# Computed mutations in a 75-residue minibinder against an HTH asnC-type domain-containing protein

The target was a bacterial HTH asnC-type domain-containing protein.

Target sequence: MAPSKKPKVELDRFDLAILAILQKDNTTPQRQIGEAVNLSAPAVQRRIKRMEETGVIRANVALIDPVSVNQALTILVEVEVESEQIALLDAAKAAFTAAPEVQQCYYVTGDVDFMLVVIVPTMADYEAFTRRMFFGNANIKRFRTFVTMDPVKVGLSVPI

Starting design: MKLIKGEIFASSSLLDELKEFFELLKKSLEEEVGKKVRMDVTILGEDGDLKLLVIFSLEEDPSVKLAEFKVHIPN

Folding the sequences together gives this model.
């Protein structure tokens, strides 16, 4: 099932400048943003609120270092399914979405069907994850596991 | 239960954890099929990289494969 499309939100140069600042440091005071982009603090506030309400700003969250919270492994996983029936693909999407170990899940074109970013403490925890998600699902044909050595650049920033 | 194929790329620092991964997988497969499972490890090459083939099959009938993993460990 394809998601419904959002209405297009028109952003001006001030909106984009505010977003660039917030994406680098979301704690930047609105007065300081206003000085940087030549808007009053109330004008910055109204633009930020509108961008939150319209979904341009999707969330305000902290980015956490996984190693600091004993999630020592970041694992990239390629998944190939047996059948691409829509109902089975939707079931896989729902399962990966619900899995707390899955930080990111992408349904892709090419030789594989899904790409996952999985965060777990140990390979034993990864085995439990694969048992639940892959060996417990008859529609999984193959998976390839890439255990990262060095998370050189990890983030969700968007070029603006 | 159909044959599931896997492939693992990991640093050598994880060798002990990979051993534990496969031993846990053997137990998980035994629980799923209700029968003893054998694990066979074949070294495919050590020139630069360590490459292993790990095969899980029914002990009573090794022609029945349950899972197959290729493991790649750079030196």
């Amino acid at each position: 099932m394809a998601p419904s499309k959002k209405p297009k939100v028109e952003l001006d140069r001030f909106d984009l400048a505010i977003l660039a600042i917030l994406q680098k440091d979301n704690t930047t005071p609105q007065r300081q943003i206003g000085e940087a982009v030549n808007l009053s603090a109330p004008a910055v506030q109204r633009r930020i609120k509108r961008m939150e309400e319209t979904g341009v700003i999707r969330a305000n969250v902290a980015l956490i270092d996984p190693v600091s919270v004993n999630q020592a492994l970041t694992i990239l996983v390629e998944v190939e399914v047996e059948s691409e029936q829509i109902a089975l693909l939707d079931a896989a999407k729902a399962a990966f979405t619900a899995a707390p170990e899955v930080q990111q899940c992408y349904y892709v074109t090419g030789d594989v069907d899904f790409m996952l970013v999985v965060i777990v403490p140990t390979m034993a925890d990864y085995e439990a994850f694969t048992r639940r998600m892959f060996f417990g699902n008859a529609n999984i044909k193959r998976f390839r596991t890439f255990v990262t050595m060095d998370p050189v650049k990890v983030g969700l920033s968007v070029p603006i | 239960m159909k044959l599931i194929k896997g492939e693992i790329f990991a640093s050598s620092s994880l060798l002990d954890e990979l051993k534990e991964f496969f031993e846990l997988l053997k137990k998980s497969l035994e629980e799923e099929v209700g029968k003893k499972v054998r694990m066979d490890v074949t070294i495919l090459g050590e020139d630069g990289d360590l490459k292993l083939l790990v095969i899980f099959s029914l002990e009573e009938d090794p022609s029945v494969k349950l899972a197959e993993f290729k493991v790649h460990i750079p030196n």

All structures and binding effects described here were computed, and none was measured.

## 1. E7S/A10V/L24V/L25M

The first design changed four binder residues at once. In the starting design, E7 on strand 1 shared backbone hydrogen bonds with target F143 and T145, and its side chain packed on target R144 and formed a salt bridge with it. A10, further along the strand, packed on V147. On helix 1, L24 touched A124 and E127, while L25 packed on F135. The mutations took away the charge at position 7 and reshaped three apolar side chains.

The combination was a far poorer predicted binder, and the starting design remained the current lead. The model gave no reliable placement for the variant, so its new contacts could not be read. Loss of the negative charge facing R144 may have contributed, but the four mutations were not separated.

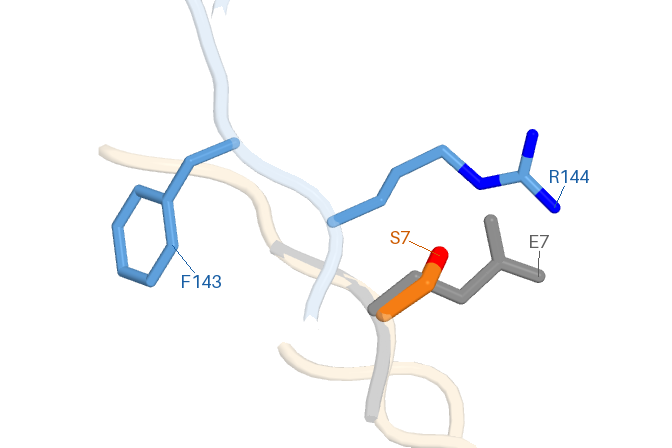
Close-up of E7S with target residues F143 and R144; the old side chain is gray, the new one orange and the target's residues blue. Each close-up shows one of several predicted models, with close polar atoms joined by dashes; the text counts only contacts that most of the models share.

## 2. F21L

F21 sat on helix 1 of the binder, where its ring packed on target M123, Y126 and E127. The mutation replaced this aromatic side chain with a smaller, aliphatic one.

F21L was predicted to be strongly deleterious, and the starting design was kept. Again the binding pose was too uncertain for contacts to be compared. A likely reason is that leucine, smaller and without a ring, could not fill the same space against M123 and Y126.

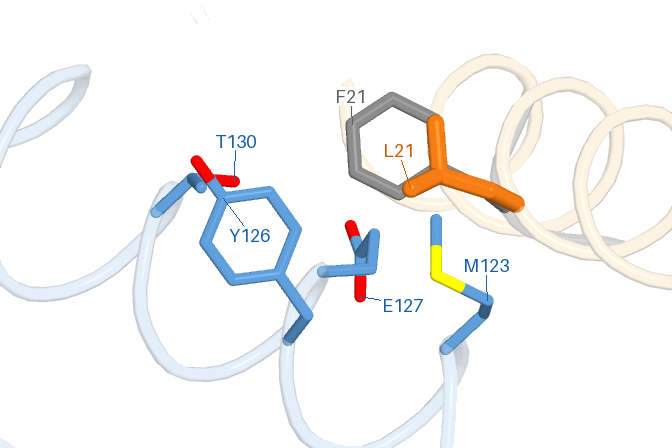
Close-up of F21L with target residues M123, Y126, E127 and T130.

## 3. S28D

S28, one turn of helix 1 beyond L24, hydrogen-bonded to target E127 and R131 and also packed on R131. Aspartate brought a negative charge to a place with one acidic and one basic target residue nearby.

Predicted affinity increased, and S28D became the current lead. D28 kept its packing on R131 and formed a salt bridge with it, although it also lay close to the like charge of E127. Binder E31 gained a salt bridge to R131 as well. Attraction to the arginine probably outweighed repulsion from the glutamate.

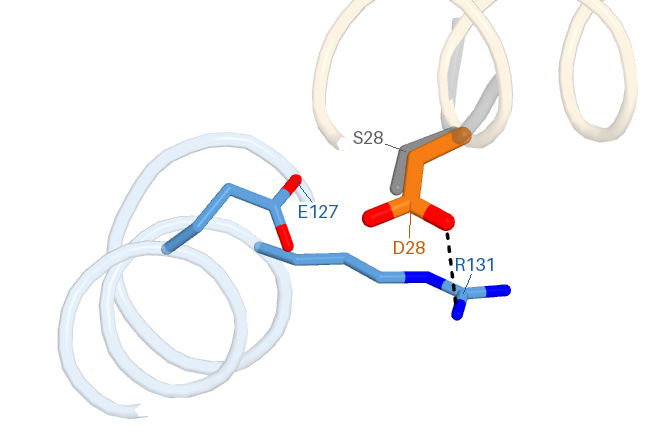
Close-up of S28D with target residues E127 and R131.

## 4. L25Y

In the current lead, L25 on helix 1 packed on target F135. The mutation exchanged leucine for a larger aromatic residue with a polar hydroxyl.

L25Y was inferior by the score, and the S28D design stayed in the lead. Y25 still packed on F135 and added contact with E127, but binder residues A67 and F69 on strand 4 both lost their packing on F135. The bulkier side chain may have claimed room on F135 that the neighboring strand had used.

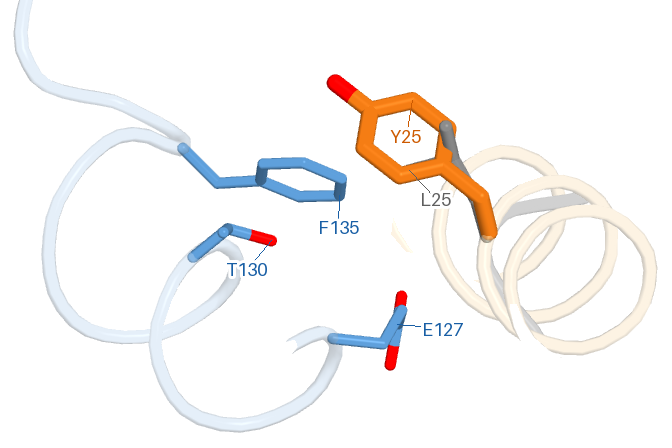
Close-up of L25Y with target residues E127, T130 and F135.

## 5. L29A

L29, one turn after L25 on helix 1, also packed on target F135. Alanine kept the site apolar but removed most of the side chain.

The mutation was predicted to diminish binding and was not carried forward. A29 made no lasting contact with the target. The simplest inference is that alanine was too short to cover F135, leaving less apolar surface buried.

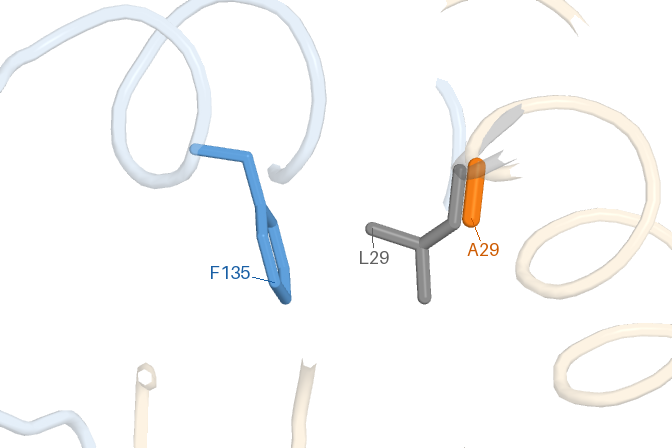
Close-up of L29A with target residue F135.

## 6. F9L

F9 lay on strand 1 of the binder, sharing backbone hydrogen bonds with target T145 and V147 while its ring packed on F146. Leucine preserved the hydrophobic character but not the aromatic ring.

This design was a poorer predicted binder, so F9 was retained in the current lead. The listed contacts did not explain the result: L9 kept both backbone hydrogen bonds and the packing on F146. The smaller, non-aromatic side chain may simply have covered F146 less well.

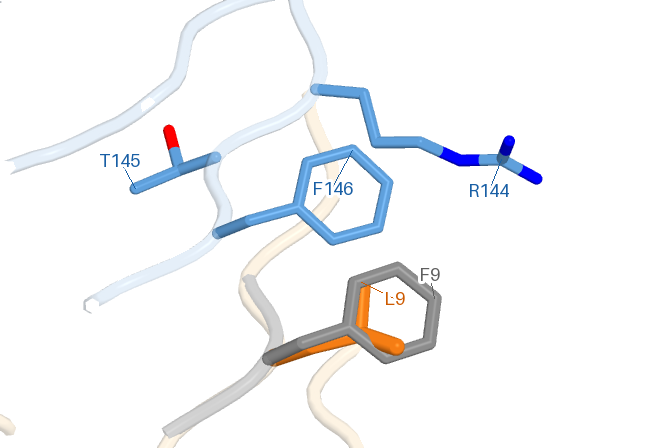
Close-up of F9L with target residues R144, T145 and F146.

## 7. E32M

E32, near the end of helix 1, had no steady contact with the target. The mutation replaced its charged side chain with a long, flexible, apolar one.

By prediction E32M was beneficial, and it joined S28D in the new current lead. M32 packed on target F135, and binder K5 gained packing on R142. An apolar side chain probably suited the exposed ring of F135 better than a charged one did.

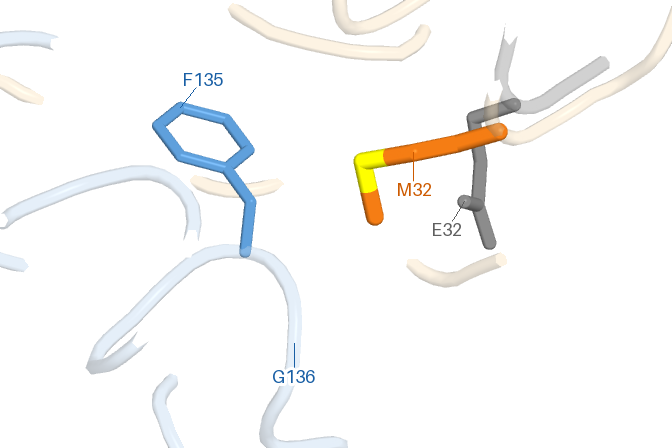
Close-up of E32M with target residues F135 and G136.

## 8. K5E/E17Q/L18I/F21Y

Four binder mutations were made together. On strand 1, K5 shared backbone hydrogen bonds with target K141 and F143 and packed on R142. On helix 1, the E17 side chain hydrogen-bonded to the backbone of M123 and packed on that residue, L18 made only marginal contact with M123, and F21 packed on M123, Y126 and E127.

Together they made a better predicted binder, and all four were carried into the current lead. E5 kept its partner's contacts and added a salt bridge with R142. Q17 and I18 touched the target much as before, while Y21 kept the packing of F21 and gained a hydrogen bond to T130. Exchanging a positive for a negative charge beside R142 is a plausible source of the gain, but this design did not isolate it.

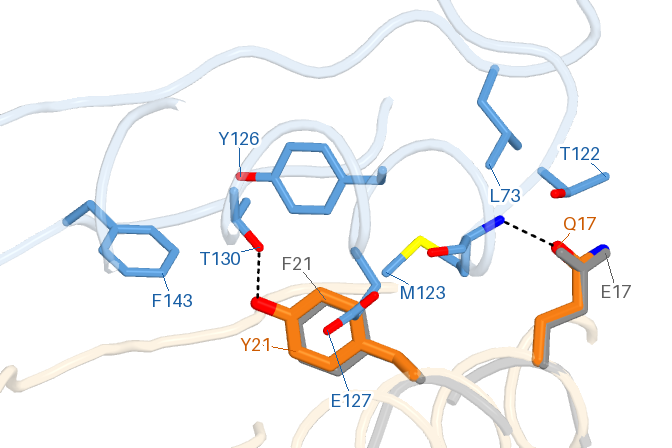
Close-up of F21Y and E17Q with target residues L73, T122, M123, Y126, E127, T130 and F143.

## 9. D28S

This mutation returned position 28 to serine in the updated background. D28 packed on target R131 and formed a salt bridge with it, with E127's like charge nearby.

D28S was predicted to be neutral, and the current lead kept aspartate. S28 recovered hydrogen bonds to both E127 and R131 and still packed on R131. M32 gained packing on R131, whereas the backbone of L25 lost a hydrogen bond to E127. Serine's neutral hydrogen bonds may have compensated for the lost salt bridge here, so the earlier advantage of aspartate appeared to depend on the rest of the binder.

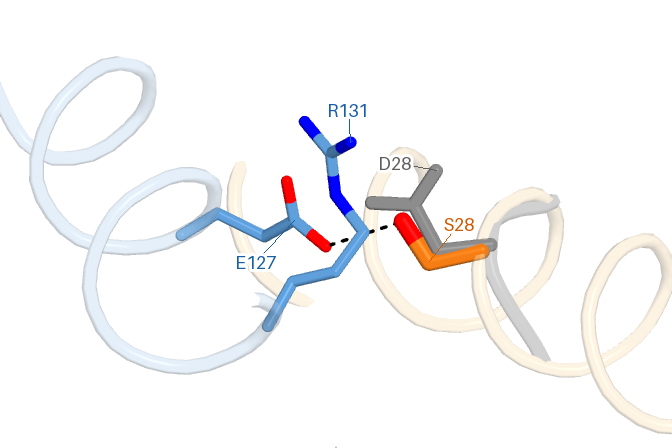
Close-up of D28S with target residues E127 and R131.

## 10. E31Q

E31, on helix 1, formed a salt bridge with target R131. Glutamine has nearly the same shape but no charge.

Predicted affinity was essentially unchanged, and E31 stayed in the current lead. Q31 retained only slight contact with R131. The salt bridge therefore seemed to add little, perhaps because D28 also engaged the same arginine.

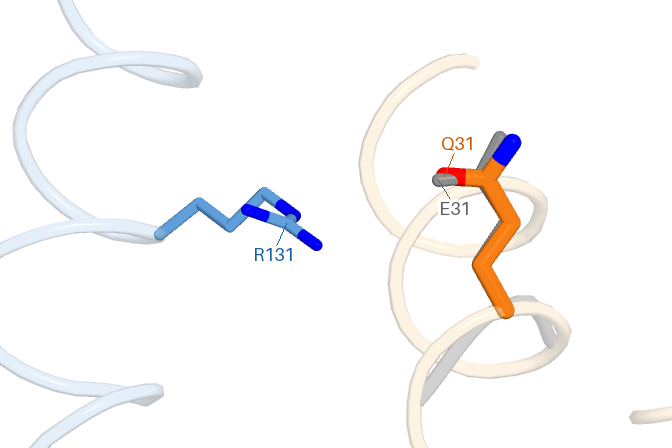
Close-up of E31Q with target residue R131.

## 11. E7K

E7 on strand 1 paired through its backbone with target F143 and T145, while its side chain packed on R144 and formed a salt bridge with it. Lysine reversed the charge.

The design was far inferior by the score, leaving the current lead in place. K7 kept the backbone hydrogen bond to T145 but lost the one to F143 and all listed contact with R144. Binder I8 no longer packed on T145, and the L25 backbone lost its hydrogen bond to E127. Repulsion between lysine and R144 is the likely cause.

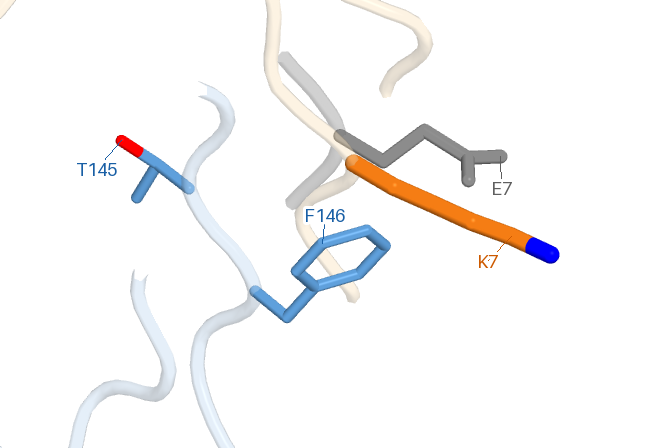
Close-up of E7K with target residues T145 and F146, the old binder being laid onto the new pose.

## 12. F69Y

F69, on strand 4 of the binder, packed on target F135 and F143. Tyrosine kept the aromatic ring and added a hydroxyl.

F69Y made no meaningful difference to predicted binding, and phenylalanine was retained. Y69 packed on the same two target residues. Elsewhere, K2 gained contact with E82 and M32 with R131, while I8 lost its packing on T145 and Y21 its hydrogen bond to T130. Keeping the ring probably mattered more than the added polar group.

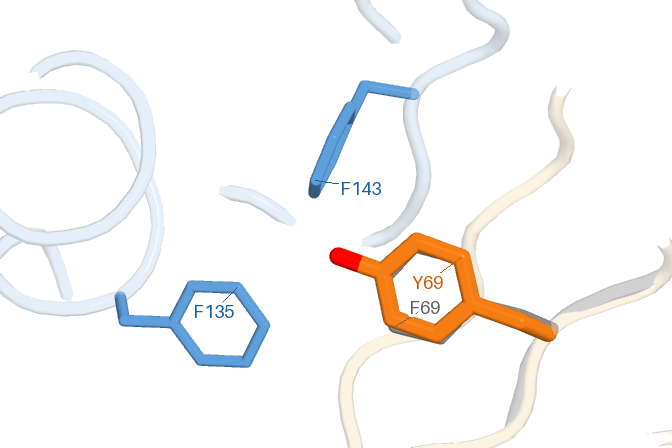
Close-up of F69Y with target residues F135 and F143.

## 13. E20L

E20 on helix 1 came only marginally near target A124. Leucine replaced its negative charge with an apolar side chain.

The effect on binding was predicted to be neutral, and E20 remained. L20 made the same slight contact with A124. With so little contact before or after, the side chain's character would be expected to matter little.

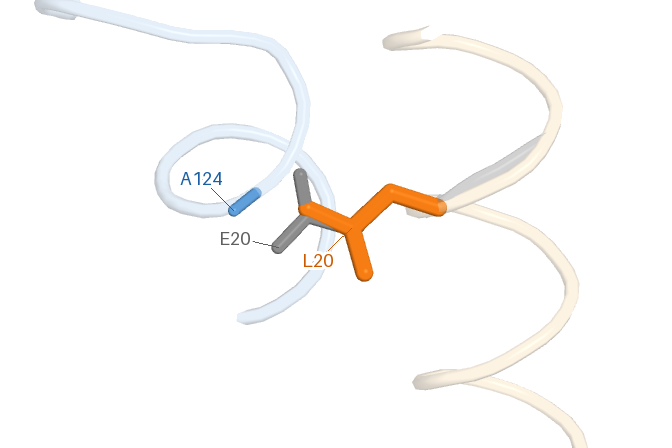
Close-up of E20L with target residue A124.

## 14. Y21F

Y21 on helix 1 packed on target M123, Y126 and E127 and hydrogen-bonded to T130. Phenylalanine removed only the hydroxyl.

Y21F was on a par with the current lead by the score, and the lead kept tyrosine. F21 preserved all three packing contacts but lost the hydrogen bond to T130; M32 gained packing on R131. The aromatic ring thus appeared to be the important feature, with the hydroxyl optional.

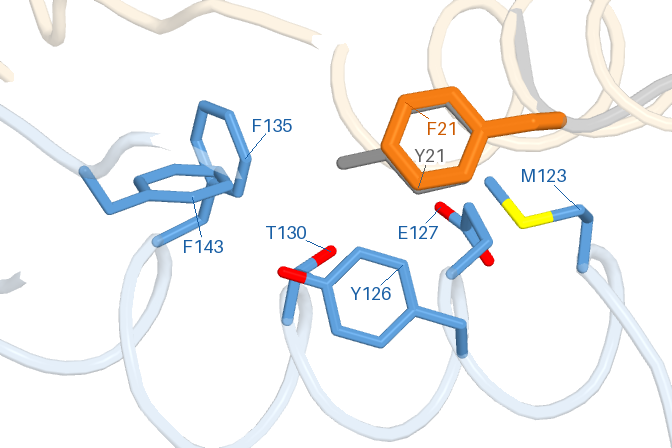
Close-up of Y21F with target residues M123, Y126, E127, T130, F135 and F143.

## 15. E5R/E7K/F9W/F69L

This design altered three strand 1 residues and one on strand 4. E5 and E7 formed salt bridges with target R142 and R144, respectively, in addition to their backbone hydrogen bonds. F9 packed on F146, and F69 on F135 and F143.

The combination was predicted to be severely deleterious and was set aside. R5 and K7 kept their backbone hydrogen bonds but lost both salt bridges, and K7 no longer packed on R144. W9 added contact with R144, yet L69 had no steady target contact and L29 lost its packing on F135. Placing two positive charges near target arginines probably hurt, although the individual contributions remain unresolved.

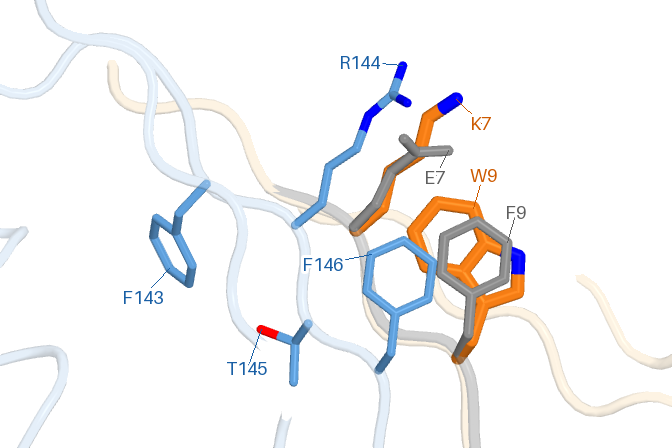
Close-up of F9W and E7K with target residues F143, R144, T145 and F146.

## 16. E7L

Position 7 was tested alone with an apolar side chain. E7 in the current lead combined backbone hydrogen bonds to target F143 and T145 with packing on R144 and a salt bridge to it.

E7L was a poorer predicted binder, so glutamate was kept. L7 retained the backbone hydrogen bonds and the packing on R144; only the salt bridge disappeared. That pattern suggests that the negative charge itself was useful opposite R144.

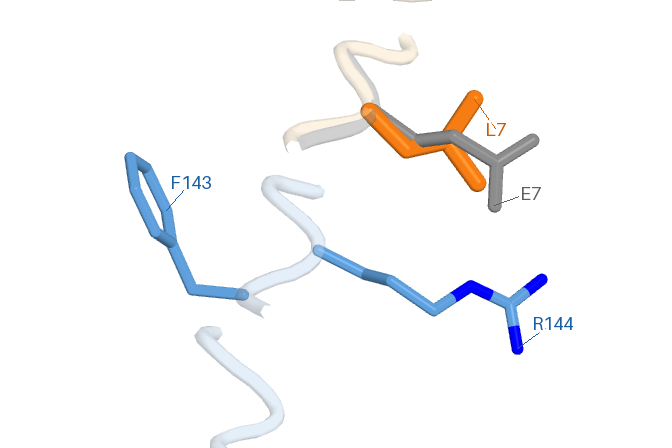
Close-up of E7L with target residues F143 and R144.

## 17. F69A

F69 on strand 4 packed on target F135 and F143. Alanine removed the ring and most of the side chain's bulk.

Predicted affinity decreased, and F69 stayed in the current lead. A69 had no steady contact with the target, and Y21 lost its hydrogen bond to T130, while M32 gained packing on R131. The loss of apolar surface against F135 and F143 is the likeliest reason.

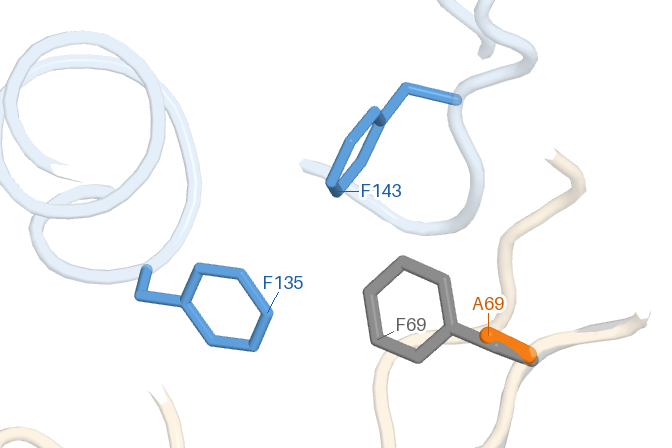
Close-up of F69A with target residues F135 and F143.

## 18. E5V/I8L/Y21A/L25H

Two strand 1 residues and two helix 1 residues changed together. E5 formed a salt bridge with target R142, and I8 packed on T145. Y21 packed on M123, Y126 and E127 and hydrogen-bonded to T130, while L25 packed on F135 and used its backbone to hydrogen-bond to E127.

Binding was predicted to diminish greatly, and none of the mutations was adopted. The variant's pose was not dependable enough to assign new contacts. Losing the ring at position 21 may have contributed, but the combination hides the share of each mutation.

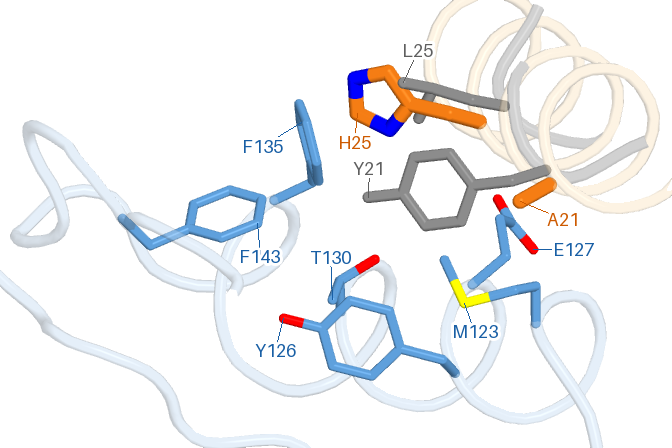
Close-up of Y21A and L25H with target residues M123, Y126, E127, T130, F135 and F143, the variant being laid onto the earlier design's pose.

## 19. I4A/I18M/Y21L/E31S

I4 on strand 1 packed on target F135 and F143. On helix 1, I18 grazed M123, Y21 packed on M123, Y126 and E127 and hydrogen-bonded to T130, and E31 formed a salt bridge with R131.

The four mutations together gave a much poorer predicted binder, and the current lead stood. A4 lost contact with F143, L21 lost Y126 and T130, and S31 barely reached R131; M18 changed little. Binder E5, L25 and A67 also each lost a contact, with K141, E127 and F135, respectively. Reduced apolar and aromatic bulk at positions 4 and 21 is a reasonable explanation, though not a proven one.

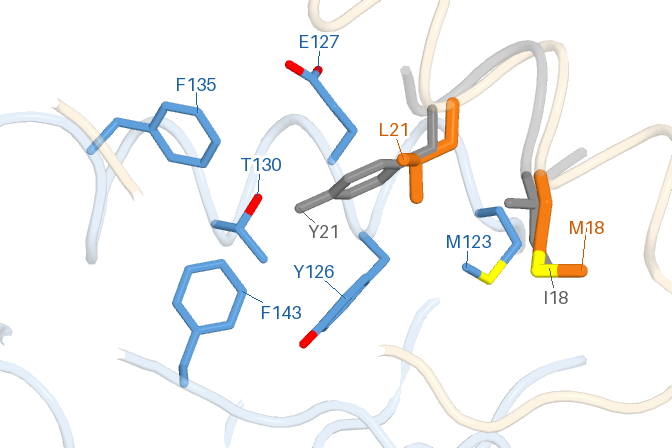
Close-up of Y21L and I18M with target residues M123, Y126, E127, T130, F135 and F143.

## Final design

The best design overall was the one reached with K5E/E17Q/L18I/F21Y, which also carried S28D and E32M. It was predicted to be a far better binder than the starting design.

Final design: MKLIEGEIFASSSLLDQIKEYFELLKKDLEEMVGKKVRMDVTILGEDGDLKLLVIFSLEEDPSVKLAEFKVHIPN

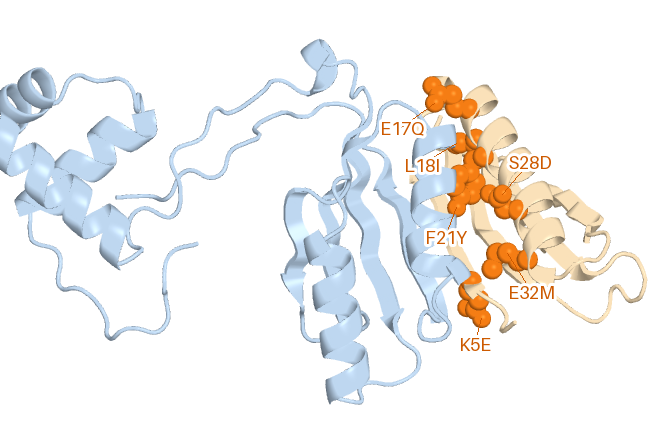
The whole final complex, with the target in pale blue, the binder in pale orange and the side chains that differ from the start as orange spheres.

## What this target wants from a binder

The predictions favor a binder that pairs strand 1 with the target strand around F143 to V147 and lays helix 1 and strand 4 against the apolar surface around F135.

On strand 1, position 7 needs a negative charge opposite target R144: leucine weakened predicted binding, and lysine did so severely. Glutamate at position 5 fits the same logic beside R142, but it was only ever changed along with other residues. Position 9 favors phenylalanine over leucine; tryptophan was tried only in a failing combination.

Around F135, the predictions favor leucine at positions 25 and 29, methionine at 32 and an aromatic residue at 69. Tyrosine was too much at 25, alanine too little at 29 and 69. At position 21, phenylalanine and tyrosine served equally well, while leucine alone was very costly in the starting background.

Near R131, aspartate at 28 helped early but only equaled serine later, and glutamine could replace E31. Position 20 tolerated either glutamate or leucine. What to avoid above all is positive charge facing R144 and the loss of aromatic or apolar bulk where the binder covers F135, M123 and Y126.